Substitutions in an antibody Fv modelled against a Spirochaeta thermophila response regulator

The target was the response regulator receiver protein from Spirochaeta thermophila.

Target sequence: MRVLVVEDEFLSREKLSAFFSRYGAVDSAPSGQKARVLFERAIEEGLPYDCISVDLHLPDEDGLSLLASFIRREQEIGGGWFSKKLVISGDTQRNVVESAVRTGCDAYIAKPIRFKVLEERMRLIFR

Starting Fv, with heavy (HC) and light (LC) chains each numbered sequentially: VH: QVQLVQSGAEVKKPGSSVKVSCKASGGTFSYIGISWVRQAPGQGLEWMGGIYFIDGTANYAQKFQGRVTITADESTSTAYMELSSLRSEDTAVYYCARVFKYNDFFNFWGQGTLVTVSS VL: DIVMTQSPDSLAVSLGERATINCKSSQSLGEALVFKIQLAWYQQKPGQPPKLLIYWYSNRASGVPDRFSGSGSGTDFTLTISSLQAEDVAVYYCQQFFDLPLTFGQGTKVEIK

Co-folded model of the target and the binder:
Amino acid sequence: MRVLVVEDEFLSREKLSAFFSRYGAVDSAPSGQKARVLFERAIEEGLPYDCISVDLHLPDEDGLSLLASFIRREQEIGGGWFSKKLVISGDTQRNVVESAVRTGCDAYIAKPIRFKVLEERMRLIFR
Amino acid sequence: QVQLVQSGAEVKKPGSSVKVSCKASGGTFSYIGISWVRQAPGQGLEWMGGIYFIDGTANYAQKFQGRVTITADESTSTAYMELSSLRSEDTAVYYCARVFKYNDFFNFWGQGTLVTVSS
Amino acid sequence: DIVMTQSPDSLAVSLGERATINCKSSQSLGEALVFKIQLAWYQQKPGQPPKLLIYWYSNRASGVPDRFSGSGSGTDFTLTISSLQAEDVAVYYCQQFFDLPLTFGQGTKVEIK
């Protein structure tokens, strides 16, 4: 499994990367711009990410806009490949969660991150 | 662009085995797999099992466990389905279909292989 | 095993009219905290392999006309053809991919009235 972690906060990014390492190779990005570079590089290599974890609050763009662009790109490729998309955010407002669902995320995980919850969510989306 | 080409029709006697091939071509990603789905004359679709090329992991429907063997040759992008101890009720069109790991819907299908089991 | 039950078994619809096909699963195809429902719809014409129409219960596959739409929740799902065309005469199957074994509905034959 290949996982992309998009998180601007260093400690959160390192903790998430360590967690996801149990599933396979992990790349991390501190920004939307870096995430886009890594995403496109994985496509060019023919080994796209299976899972993308995105914080909604990135320094350079809205995390839902980033996810929407990845989904559009996957649709444009047209081969039927779709990564699983996790939103991890401190924002728990109903309208924000509903927006993430409409964007096309597979799961929404509230901060602070509890690894038992994240493990269960991974089991459900990769069953 | 993506194509799945299956081996030709076969006529078999009860108690024998059949091995159907499915060659995948086109596409850009390494995480493909092949599922096998059969359809008896005038009947619906029935999933038999599948395999992913990258790890060689095969899964089988319990109904076929012990009679079906699904294998893959990554170097030729070809999957194989072998069904043993054939009976007349195994007469069907056998389809292969491409999947991606973790997304088990069938976006591309082979042309089908008719297997007829008769005395 | 998850049993998929379609209704009706056959359906006759006038050209340009709406066709509605129902599919019911024996258990929920989703989890409360996982947002994509693992259901697909296929079209099969005589002598041809099935063709993917809808995945994740409502997402149209590439190249599928806008007149095809999927909806539903929990255990109850619907495929709608908003304005039936002659080329839509086929058998339609729902399929769950929530749990192994993968299972299909028995099919719904759509004909012109």

All complex structures were predicted, and every effect on binding was inferred from those models rather than measured.

The first mutant was HC p.Tyr31Arg/p.Tyr102His. HC Tyr31, in CDR-H1, had packed against target Leu47, Asp50 and Trp81 (hereafter, residues without a chain label are the target's). HC Tyr102, in CDR-H3, had touched Met1 and Phe126 and hydrogen-bonded through its backbone to Lys84. The mutant's predicted grip was tighter than the starting design's, and it became the incumbent. HC Arg31 formed a salt bridge with Asp50 and a hydrogen bond to the Pro48 backbone, while HC His102 gave up Met1 but bonded to the Arg127 backbone. These polar pairings probably outweighed some lost packing, although neither substitution was tested alone.

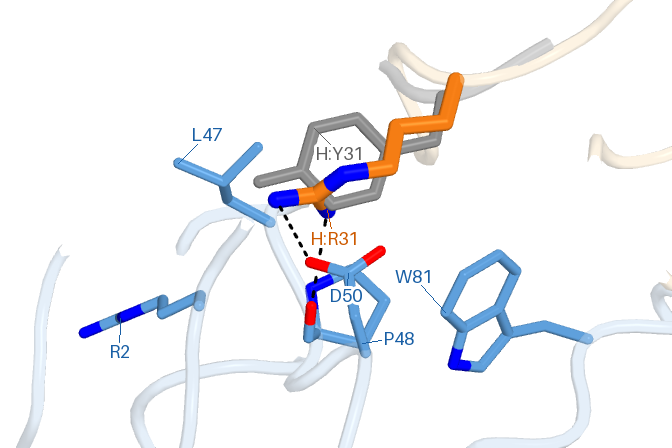
HC p.Tyr31Arg near target Leu47, Pro48, Asp50 and Trp81, with the old side chain gray, the new one orange and target residues blue. Dashes in these pictures mark polar contacts in a single prediction; only those that persist from model to model count as bonds in the text.

HC p.Arg98Gln/p.Asn103Thr altered two CDR-H3 hydrogen-bond partners: HC Arg98 had bonded to the Gly79 backbone, and HC Asn103 to Lys84 and the Phe82 backbone. The pair was expected to leave binding as it was, and the incumbent stayed. Only the Lys84 bond survived, and HC Asn107 also released Gly79. HC His102 gained a bond to the Phe126 backbone, which may have offset these losses.

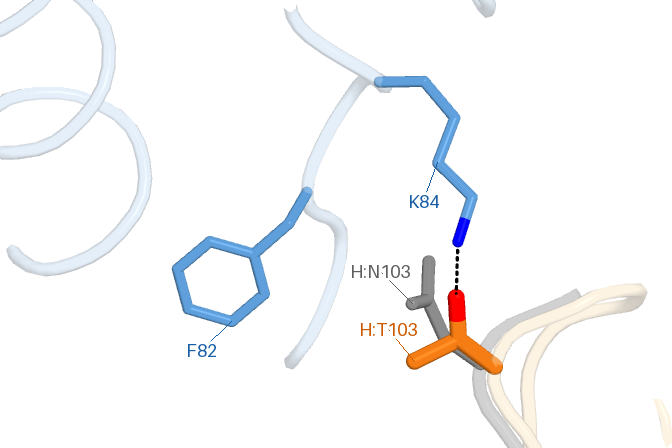
HC p.Asn103Thr beside target Phe82 and Lys84.

The next mutant combined HC p.Phe108Leu with LC p.Phe35Tyr/p.Asp99Tyr. HC Phe108 had rested on Gly79, and LC Asp99 had formed a salt bridge with Arg127. LC Phe35, in CDR-L1, had packed against Val101 and Cys105 through Tyr108, pairing backbones with Asp106. In the models, the combination seemed to hurt binding, and it was dropped. LC Tyr35 kept the same contacts, but HC Leu108 made no steady contact and the salt bridge disappeared. HC Phe29 also left Ile77 and Trp81, so reduced heavy-chain packing was a plausible cause.

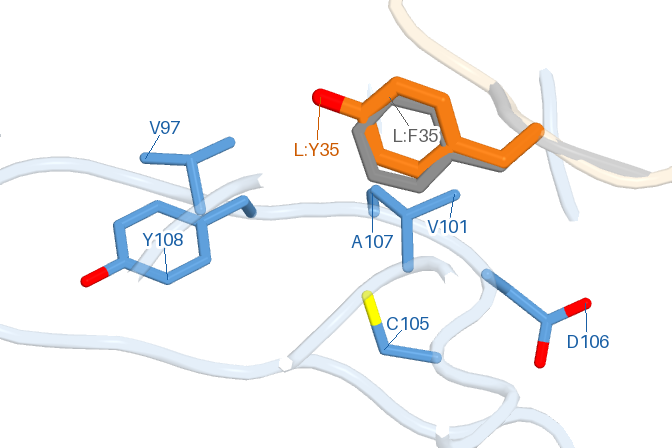
LC p.Phe35Tyr among target Val101, Cys105, Asp106, Ala107 and Tyr108.

HC p.Asn103Val with LC p.Asp99Trp again replaced the asparagine bonded to Phe82 and Lys84 and the aspartate paired with Arg127. The modelled grip was no tighter or looser than the incumbent's, which was retained. Both new side chains only grazed the target. The original polar contacts apparently contributed little net stability, perhaps because water competes well for such partners.

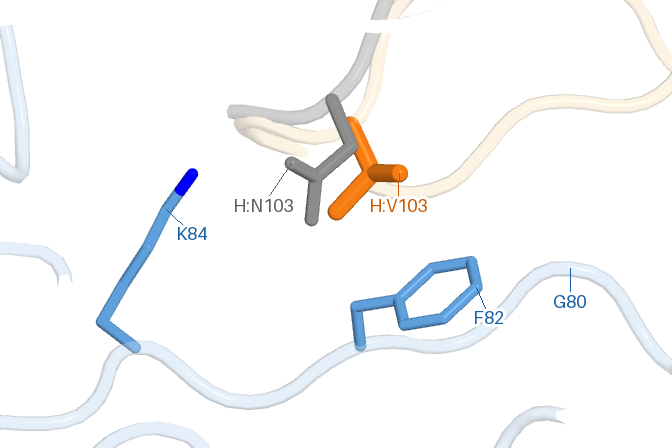
HC p.Asn103Val near target Gly80, Phe82 and Lys84.

HC p.Arg31Lys/p.Phe100Ser changed the arginine engaging Leu47, Pro48 and Asp50, and a CDR-H3 ring lying on Gly80 and Trp81. It was expected to weaken binding and was not kept. HC Lys31 preserved the salt bridge and touched Trp81 but lost Leu47 and the Pro48 bond, while HC Ser100 lost Gly80. Lysine's lack of a branched hydrogen-bonding head, serine's small surface, or both could have been responsible.

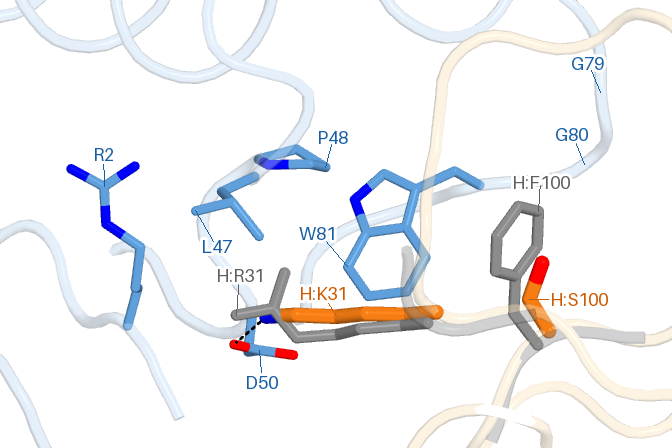
HC p.Arg31Lys/p.Phe100Ser with target Leu47, Pro48, Asp50, Gly80 and Trp81.

In LC p.Lys36Arg/p.Phe98Thr, the original CDR-L1 lysine had bonded to the Gly104 backbone and formed a salt bridge with Asp106. The CDR-L3 phenylalanine had packed on Arg127 and bonded to it through its backbone. The pair seemed to hurt predicted binding and was set aside. LC Arg36 maintained the lysine's interactions, whereas LC Thr98 scarcely reached Arg127. Loss of the aromatic face against that arginine was the likelier explanation.

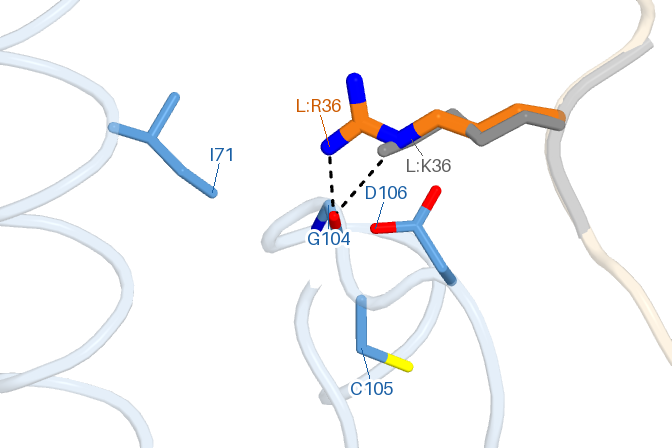
LC p.Lys36Arg beside target Gly104, Cys105 and Asp106.

HC p.Arg31Trp/p.His102Leu was combined with LC p.Trp56Phe. These replaced the partner of Asp50 and Pro48, the histidine contacting Lys84, Phe126 and Arg127, and a CDR-L2 ring packed on Phe82. The predicted grip was far looser, and the incumbent stood. No reliable binding arrangement emerged, so new contacts could not be assigned. Removing two polar side chains while shrinking a ring may have disturbed too many sites at once.

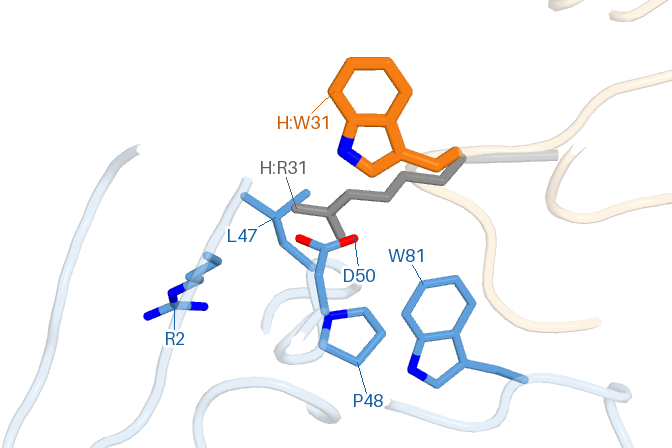
HC p.Arg31Trp laid onto the incumbent's pose, near target Pro48, Asp50 and Trp81.

HC p.Thr28Ser/p.Phe100Tyr was paired with LC p.Gly30Gln. HC Thr28 had brushed Gly46, HC Phe100 had lain on Gly80 and Trp81, and LC Gly30 had made no steady contact. The set was expected to improve binding and became the new incumbent. HC Tyr100 kept the same partners, and neither HC Ser28 nor LC Gln30 engaged the target. Nearby, HC Phe29 regained packing on Ile43 and LC Glu31 reached Arg127, though HC Arg31 left Leu47. The benefit may have come from loop positioning, since the substituted residues' own contacts did not explain it.

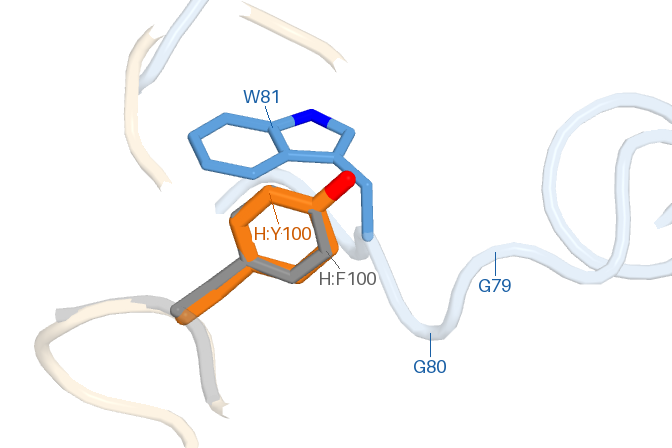
HC p.Phe100Tyr against target Gly79, Gly80 and Trp81.

HC p.Lys101Arg/p.Asn107Ser was tested with LC p.Phe97Tyr. Of these three CDR3 residues, only HC Asn107 had held the target, through a bond to the Gly79 backbone. The mutant seemed to hurt modelled binding and was discarded. HC Ser107 kept that bond, and the other two still made no steady contact. Any cause was probably indirect, as HC Arg31 left Trp81, HC Asn103 left Lys84 and LC Glu31 left Arg127, despite small gains elsewhere.

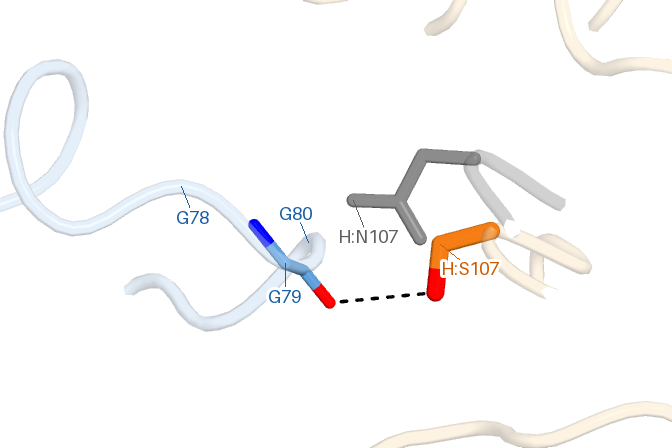
HC p.Asn107Ser beside target Gly78, Gly79 and Gly80.

The same HC p.Lys101Arg/p.Asn107Ser pair was then joined to LC p.Ala32Pro, at a CDR-L1 position that had grazed Leu124. The predicted grip was about equal to the incumbent's, which remained in place. LC Pro32 stayed marginal, and HC Ser107 no longer bonded to Gly79. The comparison implicated LC p.Phe97Tyr in the preceding loss, unless the proline was compensating here.

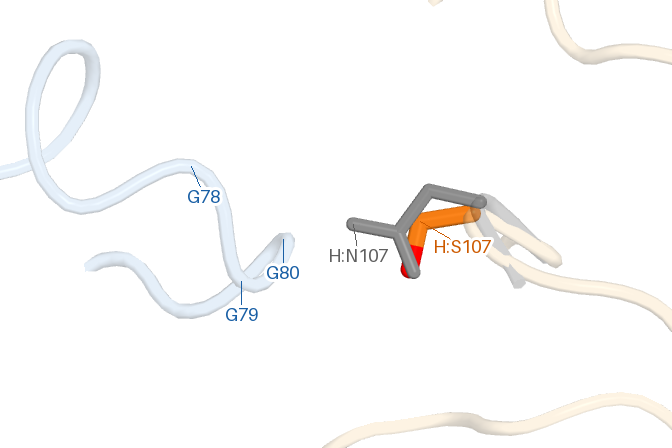
HC p.Asn107Ser, in the mutant carrying LC p.Ala32Pro, near target Gly79 and Gly80.

HC p.Tyr100Phe with LC p.Phe35Val/p.Lys36Asn altered the ring on Gly80 and Trp81, the ring spanning Val101 and Cys105 through Tyr108, and the lysine engaging Gly104 and Asp106. It was expected to weaken binding greatly and was rejected. HC Phe100 retained its packing, but LC Val35 fell short of Ala107 and Tyr108. LC Asn36 lost Gly104 and offered Asp106 only a neutral hydrogen bond. Losing both bulk and charge at this patch probably accounted for much of the decline.

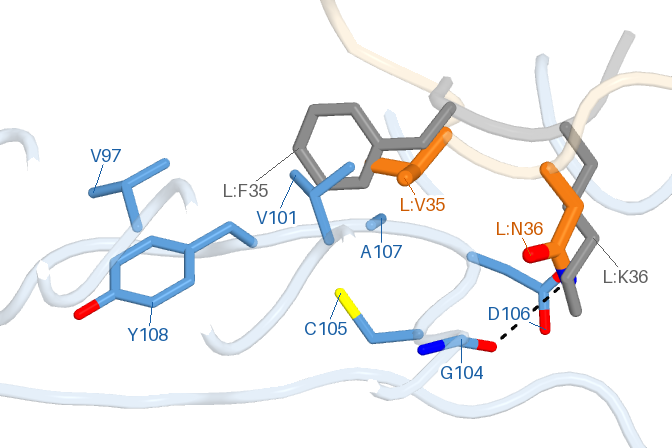
LC p.Phe35Val/p.Lys36Asn with target Val101 and Gly104 through Tyr108.

HC p.Tyr100Val with LC p.Tyr55Gly replaced the tyrosine on Gly80 and Trp81 and a framework tyrosine packed against Phe82. In the models, this seemed to hurt binding severely, and it was not adopted. HC Val100 touched only Trp81, LC Gly55 had no steady partner, and several other heavy-chain contacts lapsed. The target's Gly80 to Phe82 loop had probably lost support at two points together.

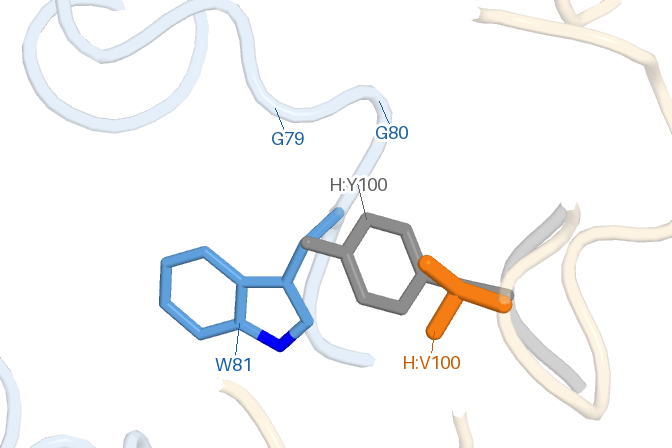
HC p.Tyr100Val near target Gly79, Gly80 and Trp81.

HC p.Phe105Ile with LC p.Val34Ile changed a CDR-H3 ring packed on Phe82 and a CDR-L1 valine set against the helical Leu124 and Ile125. The modelled grip was looser than the incumbent's, so neither was carried forward. LC Ile34 kept both partners, although LC Glu31 withdrew from Leu124 and Arg127. HC Ile105 lost Phe82, suggesting that a branched aliphatic group substituted poorly for ring-to-ring packing.

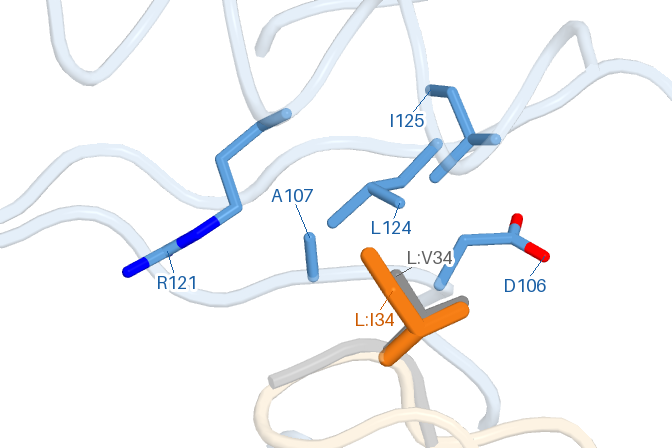
LC p.Val34Ile near target Arg121, Leu124 and Ile125.

LC p.Phe35Asn/p.Tyr55Trp/p.Phe98Leu changed three aromatic residues, which had contacted the patch around Asp106, Phe82 and Arg127, respectively. It was expected to weaken binding sharply, and the incumbent was kept. The complex could not be modelled with confidence. A small polar residue at LC position 35 plausibly suited that largely hydrophobic patch poorly, but the three effects could not be separated.

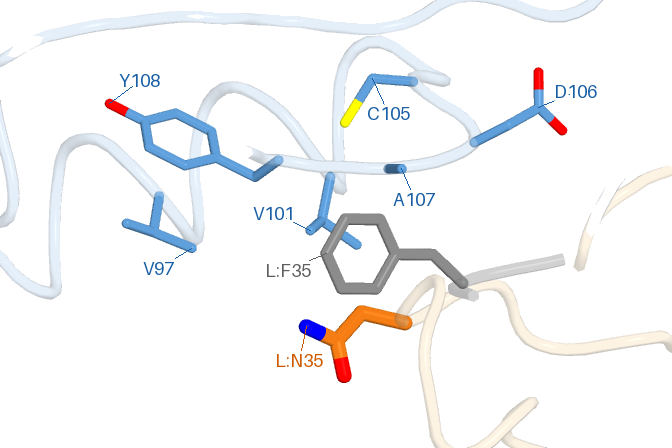
LC p.Phe35Asn with target Val101, Cys105, Asp106, Ala107 and Tyr108.

HC p.Arg31Tyr/p.Tyr100Phe/p.His102Tyr restored the starting residues at the positions contacting Pro48 and Asp50, Gly80 and Trp81, and Lys84, Phe126 and Arg127. The reversion seemed to hurt predicted binding and was not retained. HC Tyr31 hydrogen-bonded to Asp50 without a salt bridge, and the bonds to the Pro48 and Arg127 backbones vanished. Renewed packing on Gly79 and Met1 apparently did not compensate, consistent with the first mutant.

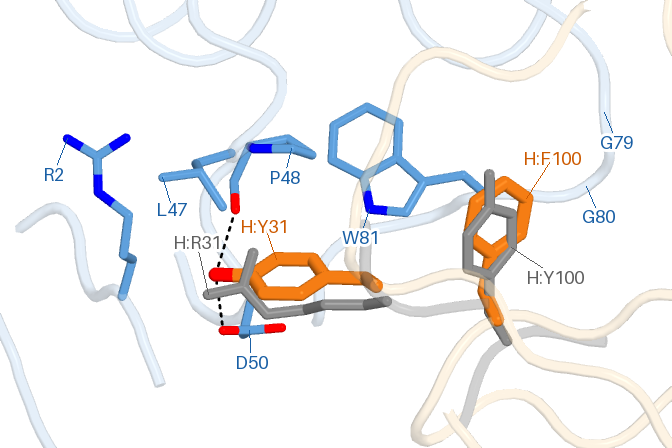
HC p.Arg31Tyr/p.Tyr100Phe with target Pro48, Asp50, Gly79, Gly80 and Trp81.

HC p.Tyr100Leu/p.Phe105Leu with LC p.Val34Phe replaced the two rings facing Gly80, Trp81 and Phe82, and the valine on Leu124 and Ile125. The predicted grip was much looser, leaving the incumbent unchanged. HC Leu100 lost Gly80, and HC Leu105, like isoleucine before it, lost Phe82. LC Phe34 traded Leu124 for Asp106, possibly because it was too bulky for the valine's place.

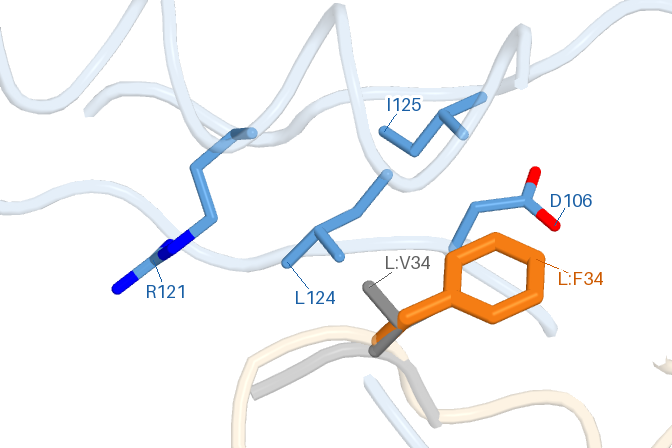
LC p.Val34Phe among target Asp106, Arg121, Leu124 and Ile125.

HC p.Arg98Gln/p.Tyr100Thr altered the arginine bonded to the Gly79 backbone and the tyrosine on Gly80 and Trp81. It was expected to leave binding essentially unchanged and did not displace the incumbent. HC Gln98 again barely reached Gly79. HC Thr100 packed on Trp81 and hydrogen-bonded to the Gly80 backbone, a bond that serine, valine and leucine had not made. That bond may have stood in for the ring's packing.

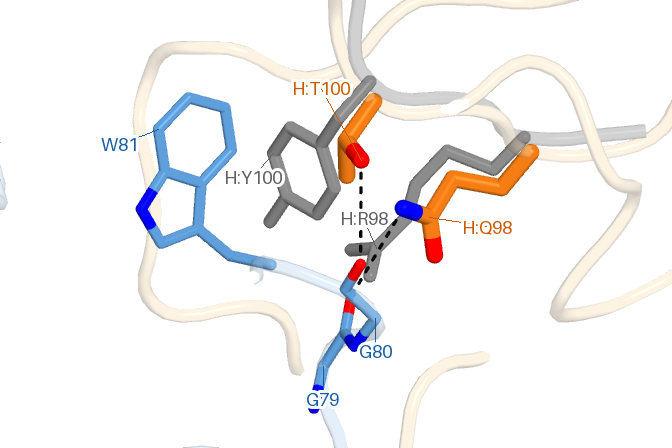
HC p.Arg98Gln/p.Tyr100Thr beside target Gly79, Gly80 and Trp81.

The best design overall carried HC p.Thr28Ser/p.Tyr31Arg/p.Phe100Tyr/p.Tyr102His and LC p.Gly30Gln. It was predicted to bind far better than the starting Fv, with a confidently modelled interface.

Final sequence: VH: QVQLVQSGAEVKKPGSSVKVSCKASGGSFSRIGISWVRQAPGQGLEWMGGIYFIDGTANYAQKFQGRVTITADESTSTAYMELSSLRSEDTAVYYCARVYKHNDFFNFWGQGTLVTVSS VL: DIVMTQSPDSLAVSLGERATINCKSSQSLQEALVFKIQLAWYQQKPGQPPKLLIYWYSNRASGVPDRFSGSGSGTDFTLTISSLQAEDVAVYYCQQFFDLPLTFGQGTKVEIK

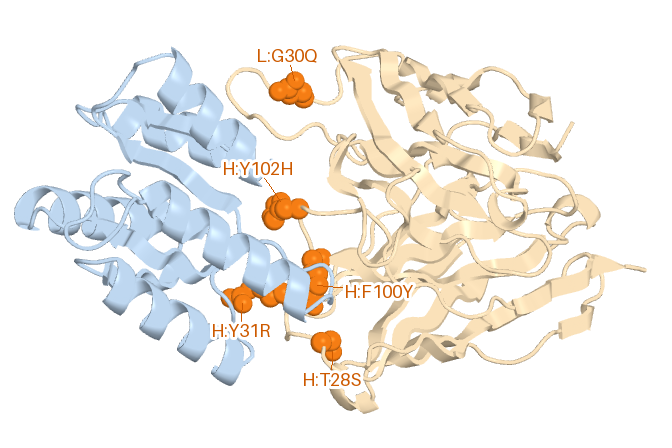
The final complex, with the target pale blue, the binder pale orange and side chains differing from the start shown as orange spheres.

Because substitutions were always combined, preferences at single positions remained inferences. On the heavy chain, the predictions favored arginine at 31, pairing with target Asp50 and Pro48, together with histidine at 102 near Phe126 and Arg127. HC Phe29 supplied broad hydrophobic packing but was never varied. The target's Gly79 to Phe82 loop was best served by aromatic residues at HC 100 and 105 and LC 55 and 56, although threonine was tolerated at HC 100. On the light chain, the models favored phenylalanine at 35 and a positive charge at 36 around Asp106, a compact hydrophobic residue at 34 against Leu124 and Ile125, and a ring at 98 against Arg127. The polar contacts of HC Arg98, Asn103 and Asn107 and LC Asp99 appeared more replaceable. The predictions argued against shrinking LC Phe35 while altering other contact residues, removing the positive charges facing Asp50 and Asp106, and exchanging the rings around Trp81 and Phe82 for aliphatic residues or glycine.